The target is a bacterial Uma2 family endonuclease, possibly a single domain of it, with this sequence: MAVQHARHFRFTVEQYQRLAHEGYIAPDARVELIDGEIVEMSPIGERHNAVVDGITELLFERLGATVSLRIQGSVRLTEEIAPHPDISVMRRREDRYASGLPRPKDILLIIEVADSSLVFDRDEKALRYARYGIVEYWLVDLTHNVVLVHTDPTPEGYRSIEIRRRDDSWNPRSLPSLTVSGKDIFG

Its binding site spans strands, loops and a helical stretch. The binder, a 92-residue minibinder, starts as: MSEEEERRIEEEIRRIYRRNPEGFRRIVIRAARRIGLTDPEDVDFFYYLLEDVARHGRLALSDVVDLLRDMGVNVTPEELLRLLEEAEEEEQ

A model of the two together, with the target as the first chain:
């Protein structure tokens, strides 16, 4: 009873980065900072890796230096939230964000690839990205071979979700010159 | 089916949710079993799609029906509504 009132210590992004830099977080740990807590990410498999690699190749080929890409790296939503998206497409910067983590206003598109057990974690992740103003978020569902394209963020969630299938082609709202197909993603 | 008829069915699904938000997941799972969805991830995905139609209205019912077909289930929007209504009655 009394323990349920205890407050958990909350790390800032700066403290979290220092822990990692100083070796207190294993270099291959799959972790992120969520609401001040260091949390483990779900395990990933070979199909997940292959899809991330394929999307990376597509983005690099089609966008080149018009954007900065971050693959399997952190972005900063708040001073206590630094998720670790599979792919972040960001406004081009010459330093490639060496001076600090990308923030929502820098980010054009976040892509997350999911290959298992998705339902309730999907809602939390989408709400978080929407709440902090990520303008476009793609959930690539490998189980059902669909992409859920989320746009129009509000503090209560995204106002729009569109489903894209293997045979569909579409353009990110924030990158209208880029055409992506479901075949590019799912093979 | 007309867009007007699809909207009517969507409104009826929203009413099912509003009558029993706490039990809506159980209603959907019962309907899923009747249409032969047995894979837990397919059932969870079906619930996710219908919850959006019922609570947020972002997804169109036609998209849900199309995805059910991809999962091997062929139902019309009207048949889906009837299954949800029957499952709702059993929930009570």
């Amino acid at each position: 009873m009394a323990v349920q009132h205890a407050r958990h210590f909350r790390f800032t992004v700066e403290q979290y980065q220092r822990l990692a830099h100083e070796g207190y977080i294993a270099p291959d740990a799959r972790v992120e900072l969520i609401d001040g807590e260091i949390v483990e990410m779900s395990p990933i498999g070979e199909r997940h890796n292959a899809v991330v690699d394929g999307i990376t190749e597509l983005l690099f080929e089609r966008l080149g230096a018009t954007v900065s890409l971050r693959i399997q790296g952190s972005v900063r939503l708040t001073e206590e939230i630094a998720p670790h998206p599979d792919i972040s497409v960001m406004r081009r910067r010459e330093d490639r964000y060496a001076s600090g983590l990308p923030r929502p206003k820098d980010i054009l598109l976040i892509i997350e690839v999911a290959d298992s057990s998705l339902v309730f974690d999907r809602d939390e992740k989408a709400l978080r990205y929407a709440r902090y103003g990520i303008v476009e978020y793609w959930l690539v569902d490998l189980t059902h071979n669909v992409v859920l394209v989320h746009t129009d963020p509000t503090p209560e969630g995204y106002r729009s979700i569109e489903i894209r299938r293997r045979d569909d082609s579409w353009n990110p709202r924030s990158l209208p010159s880029l055409t992506v197909s479901g075949k590019d993603i799912f093979g | 089916m007309s867009e007007e008829e699809e909207r009517r069915i969507e409104e009826e699904i929203r009413r099912i949710y509003r009558r029993n938000p706490e039990g809506f997941r159980r209603i959907v799972i019962r309907a899923a079993r009747r249409i032969g969805l047995t894979d837990p991830e397919d059932v969870d995905f079906f619930y996710y799609l219908l919850e959006d139609v019922a609570r947020h209205g972002r997804l169109a019912l036609s998209d849900v029906v199309d995805l059910l077909r991809d999962m091997g289930v062929n139902v019309t929007p009207e048949e889906l509504l009837r299954l949800l209504e029957e499952a709702e009655e059993e929930e009570q």

Every effect on binding is judged from a predicted interface, so structures and outcomes are computed rather than measured. Each variant is built on the reference, the best design so far, and compared with it.

## Variant 1

Q: Does F45H leave the target bound more firmly than the reference does?

A: No, far less firmly, by prediction. Phe45, in binder helix 3, rests against the target's His144, whereas histidine yields no reliable bound arrangement. The position may need a nonpolar ring.

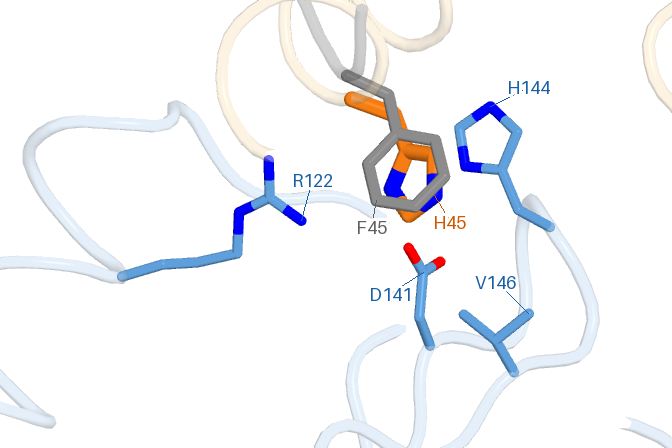
F45H near target Arg122, Asp141, His144 and Val146, with the old side chain gray, the new orange and target residues blue. In every panel, a dashed line is a polar contact in that particular model; the text goes by what most predictions agree on, which may be fewer bonds.

## Variant 2

Q: How do Y47Q and R58N affect the thermodynamic favorability of binding?

A: It is predicted to drop sharply. The binder's loop residue Arg58 hydrogen-bonds to the target's Tyr158 backbone and lies along Arg159, Ser160 and Ile161. Shorter asparagine keeps only Ile161, which binder Leu59 loses. Position 47 makes no steady contact either way, but may share the blame.

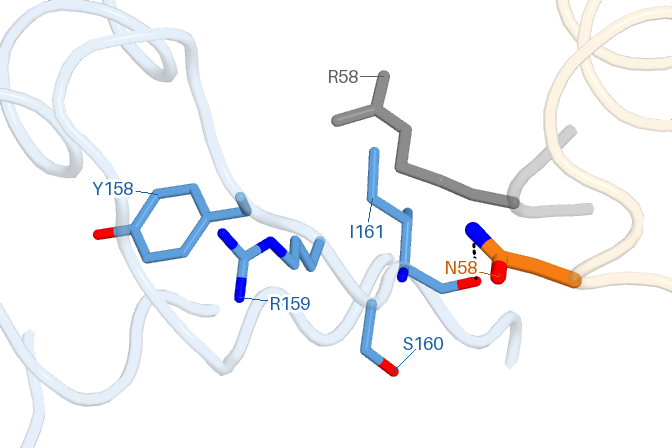
R58N beside target residues Tyr158 to Ile161.

## Variant 3

Q: Would E41R with H56D disrupt binding?

A: No, predicted binding improves, and both substitutions enter the reference. In helix 3, Arg41 still touches target Thr143 but gives up glutamate's hydrogen bonds to it and to the Ser117 backbone. Loop position 56 has no steady contact before or after. Binder Phe45 gains target Val146 while Tyr48 loses Leu148, so the contacts leave the improvement unexplained.

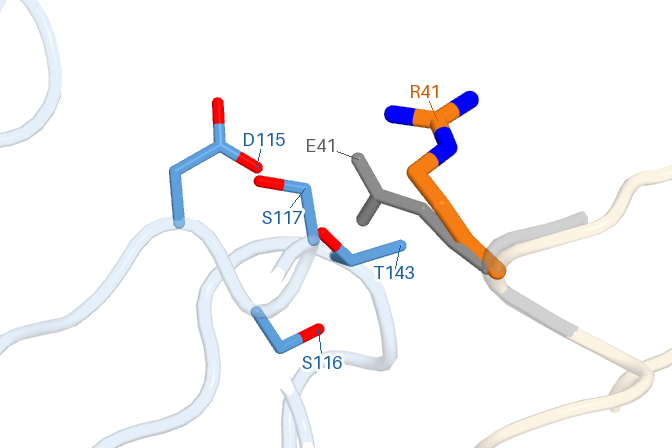
E41R near target Ser116, Ser117 and Thr143.

## Variant 4

Q: If the binder carried D66R and D70E, would binding get stronger?

A: No, it is expected to weaken greatly. In helix 4, Glu70 preserves Asp70's salt bridge to target Arg165. However, Arg66 presses against that same arginine, which Asp66 only grazes, and the positive charges probably repel.

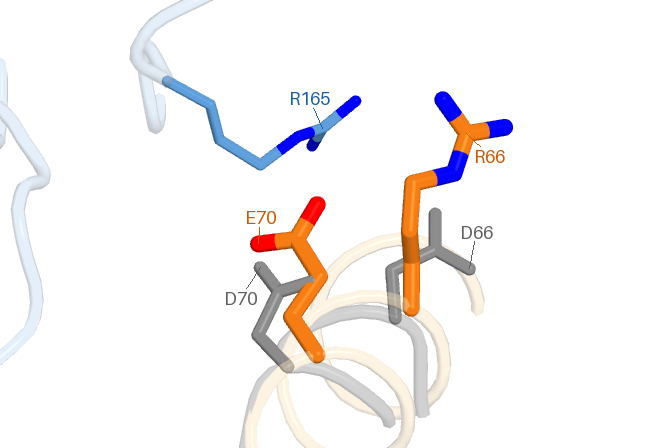
D66R and D70E beside target Arg165.

## Variant 5

Q: Can D66R alone be regarded as beneficial for engaging the target?

A: No, it is predicted to be detrimental. Arg66 again puts a like charge beside target Arg165. The loss is smaller than with the pair, suggesting that D70E adds a cost there despite keeping its salt bridge.

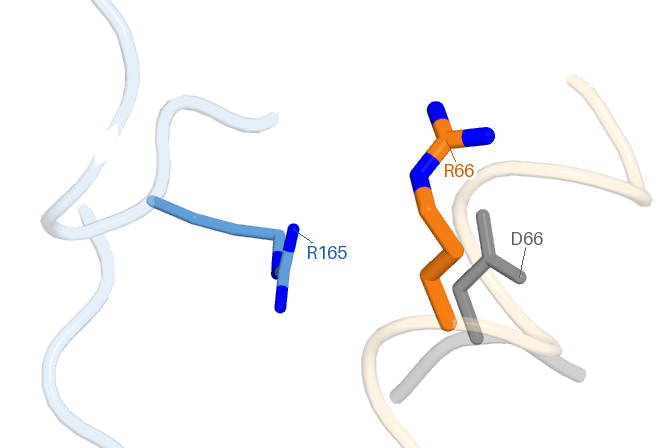
D66R beside target Arg165.

## Variant 6

Q: What's the binding verdict on G57V with S62A?

A: Unfavorable: much weaker predicted binding. Neither the loop's Gly57 nor helix 4's Ser62 steadily touches the target, yet the altered binder cannot be placed reliably. Losing glycine's flexibility may contribute.

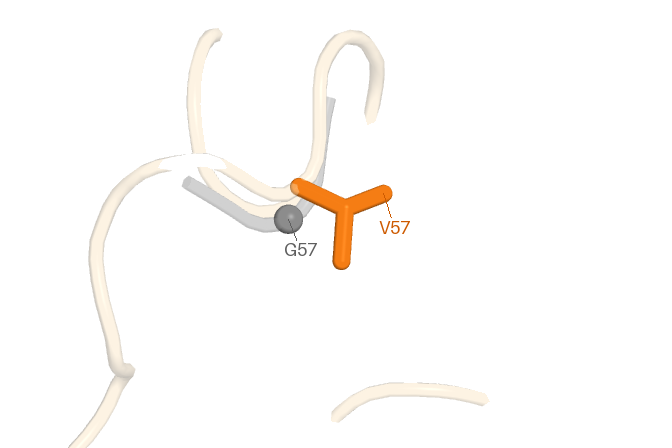
G57V, with no target residue close enough to draw.

## Variant 7

Q: Does G57V by itself leave the target more firmly bound?

A: No, the modelled hold is far weaker. Unlike glycine, Val57 lies against target Arg159, Ser160 and Ile161. These added contacts do not explain the loss, a reminder that more contact need not mean a better interface.

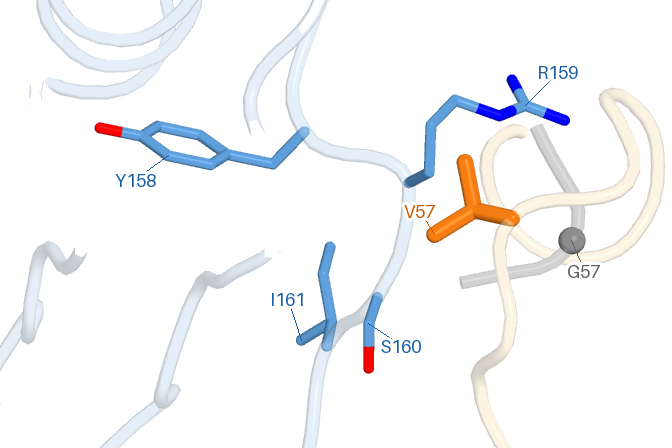
G57V near target Tyr158 to Ile161, with the old binder overlaid on the new pose.

## Variant 8

Q: How does the favorability of binding respond to D52N with G57V?

A: It goes up in the prediction, and both join the reference. Val57 again meets target Arg159 to Ile161, while helix 3's Asn52 settles against Ile161, which Asp52 hardly reaches. Binder Phe45 and Tyr47 gain target Leu148 and Val119 respectively, although Arg58 loses its hydrogen bond to target Tyr158.

Only D52N separates this from the previous variant, so it makes the difference when valine is present. A neutral amide plausibly suits nonpolar Ile161 better than a charged carboxylate does.

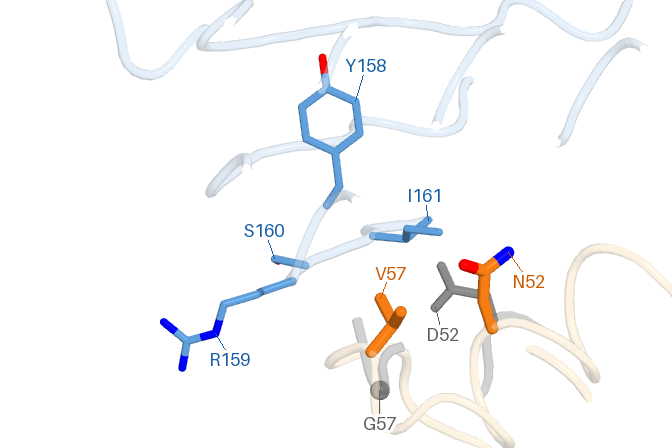
G57V and D52N near target Tyr158 to Ile161, with the old binder overlaid on the new pose.

## Variant 9

Q: Would F45Y disrupt binding?

A: Yes, severely, by prediction. Phe45 sits against target His144, Val146 and Leu148. Tyrosine reaches Arg122 and hydrogen-bonds to Asp141 but leaves Val146, and binder Arg41, Tyr47 and Leu49 also lose contacts. Accommodating the hydroxyl may shift helix 3.

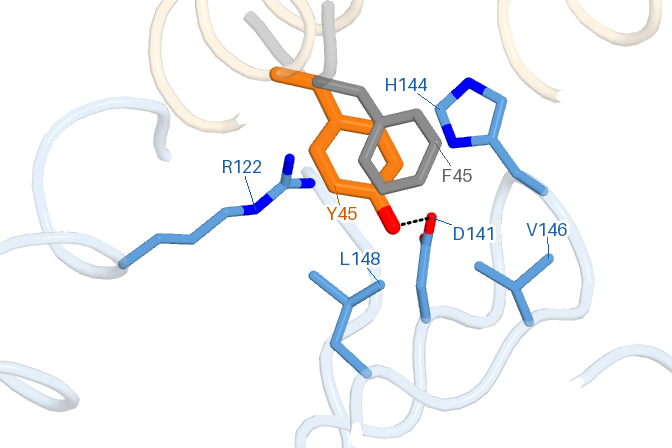
F45Y among target Arg122, Asp141, His144, Val146 and Leu148.

## Variant 10

Q: If the binder carried F45W and V57L, would it bind more strongly?

A: No, computed binding weakens greatly. Phe45's fit around target Val146 and Val57's along Arg159 to Ile161 give way to an uncertain placement. Both replacements are bulkier, and either could crowd the interface.

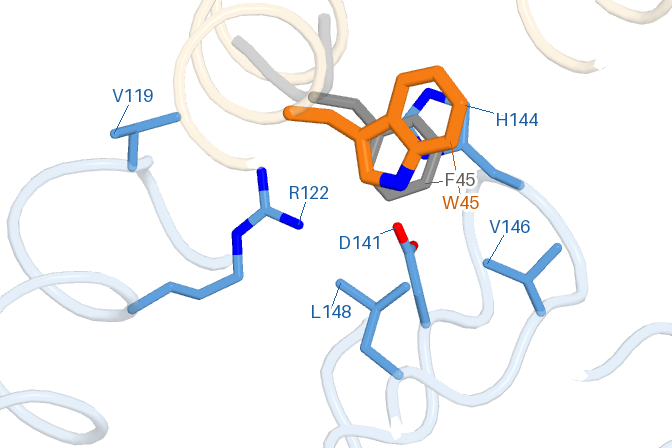
F45W near target His144, Val146 and Leu148.

## Variant 11

Q: Can R55K be considered beneficial?

A: No, it is predicted to be inconsequential, and the reference keeps Arg55. This helix 3 arginine only brushes target Glu156, and lysine only brushes Arg159. Keeping the charge at so marginal a contact probably changes little.

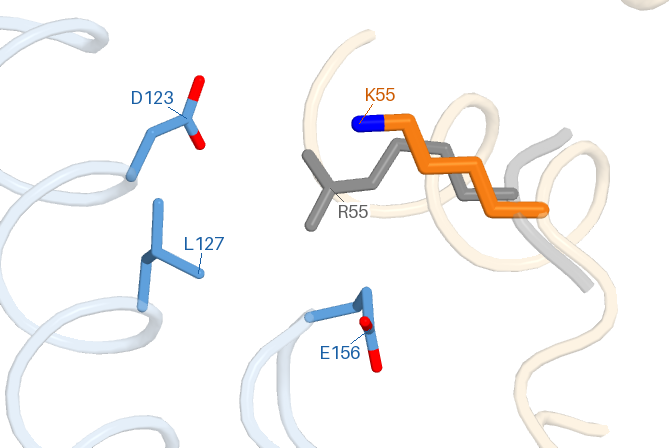
R55K near target Asp123, Leu127 and Glu156.

## Variant 12

Q: What's the verdict on F45E?

A: Unfavorable: far weaker modelled binding. Glutamate keeps target His144 and forms a salt bridge with Arg122, but abandons Val146 and Leu148 and approaches the negative Asp141. Repulsion and lost nonpolar contact apparently outweigh the new bridge.

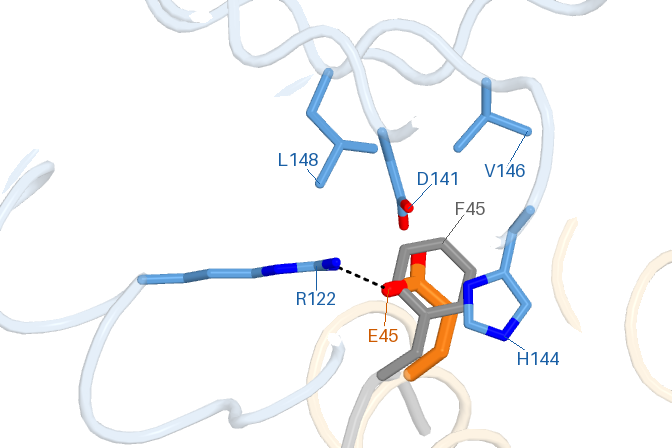
F45E among target Arg122, Asp141, His144, Val146 and Leu148.

## Variant 13

Q: Do V57M and L67D leave the target held more firmly?

A: No, much less firmly, as computed. In the reference, Val57 lines target Arg159 to Ile161 and helix 4's Leu67 covers target Ile163. The variant has no dependable placement. A charge facing isoleucine is likely costly, though the longer methionine could also matter.

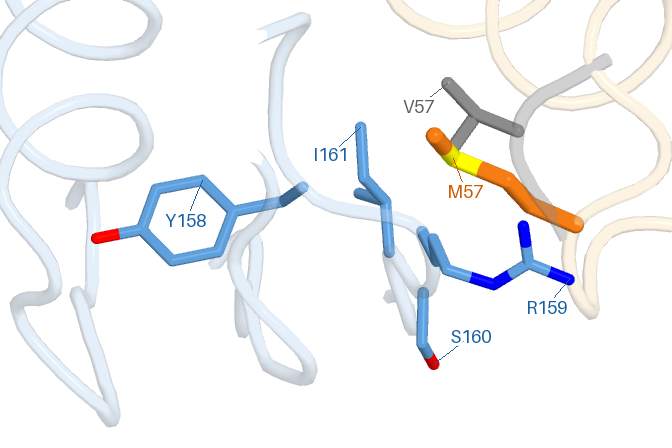
V57M beside target Tyr158 to Ile161.

## Variant 14

Q: How is the favorability of binding affected by Y47Q with R55Y?

A: It falls steeply in the prediction. Tyr47 leans on target Val119, which glutamine scarcely reaches, while position 55 trades a glancing contact with target Glu156 for one with Arg159. Both variants containing Y47Q fare badly, suggesting the ring matters, but neither isolates it.

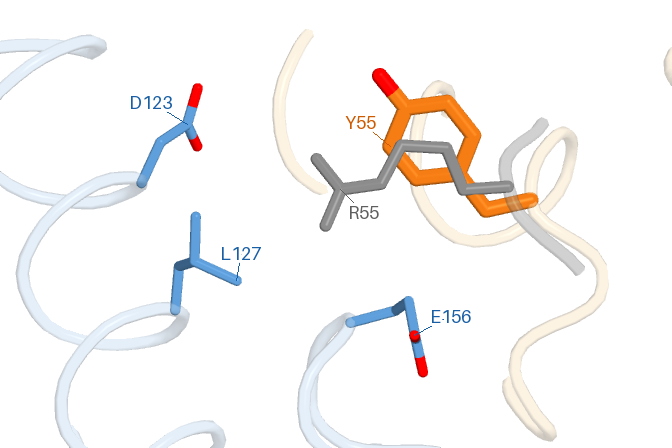
R55Y near target Asp123, Leu127 and Glu156.

## Variant 15

Q: Would L49W with E51R disrupt binding?

A: Yes, predicted binding is badly disrupted, and no trustworthy complex emerges. In helix 3, Leu49 fits against target Leu148 and Ile163, where tryptophan may be too large. Arg51 should relieve Glu51's repulsion from target Asp123, but its separate effect is unknown.

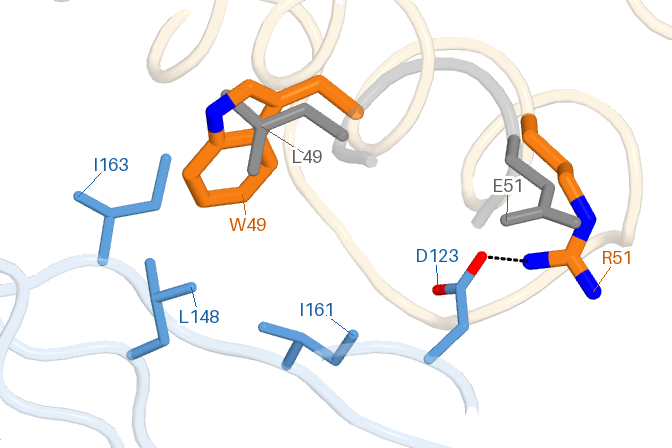
L49W and E51R near target Asp123, Leu148, Ile161 and Ile163.

## Variant 16

Q: If the binder carried E51W, would binding get stronger?

A: Yes, it is predicted to strengthen, and Trp51 enters the reference. Glu51 holds a negative charge near target Asp123, whereas tryptophan lays a neutral ring across Asp123 and Leu127. Less repulsion and more buried surface probably both help. Binder Pro40 and Asp44 also gain target Phe120, and Asp44 forms a salt bridge with target Arg122, though contacts with target Val119 and Phe45's contact with Leu148 are lost.

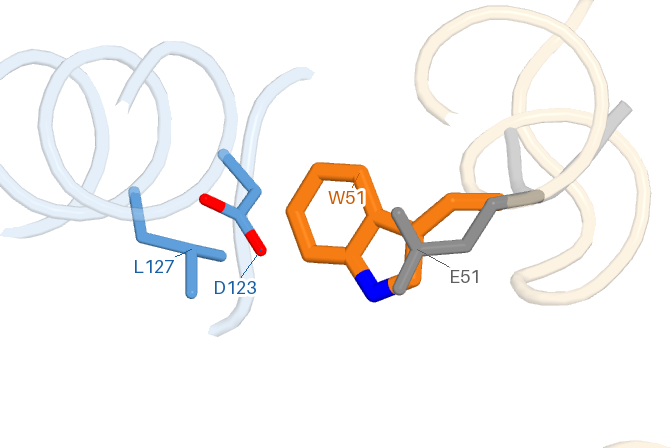
E51W beside target Asp123 and Leu127.

## The resulting design

The best design, predicted to bind far better than the start, carries E41R, E51W, D52N, H56D and G57V: MSEEEERRIEEEIRRIYRRNPEGFRRIVIRAARRIGLTDPRDVDFFYYLLWNVARDVRLALSDVVDLLRDMGVNVTPEELLRLLEEAEEEEQ

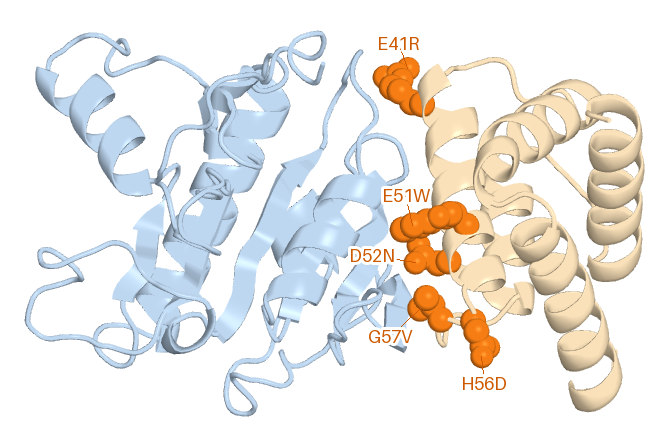
The final complex, with the target pale blue, the binder pale orange and side chains that differ from the start as orange spheres.

## What this target wants

The predictions favor an interface carried by binder helix 3 and the following loop. Position 45 prefers phenylalanine, against target His144 and Val146, over histidine, tyrosine or glutamate. Position 51 favors a large neutral ring by target Asp123 and Leu127, and position 52 a neutral amide by target Ile161. Val57 is favored only alongside Asn52.

Binder Tyr47, Leu49, Arg58 and Leu67 seem worth keeping, though the evidence comes from paired substitutions. In the final model, Tyr47 hydrogen-bonds to target Asp123, the leucines cover target Leu148 and Ile163, and Arg58 forms a salt bridge with target Asp152 while pairing its backbone with Arg159 and Ile161. Binder Tyr48 adds a hydrogen bond to target His150, and Asp70 a salt bridge to target Arg165.

The predictions disfavor positive charge beside target Arg165 and, less certainly, extra bulk at binder positions 45 and 49. They also disfavor trading the nonpolar fit at position 45 for a hydrogen bond or salt bridge.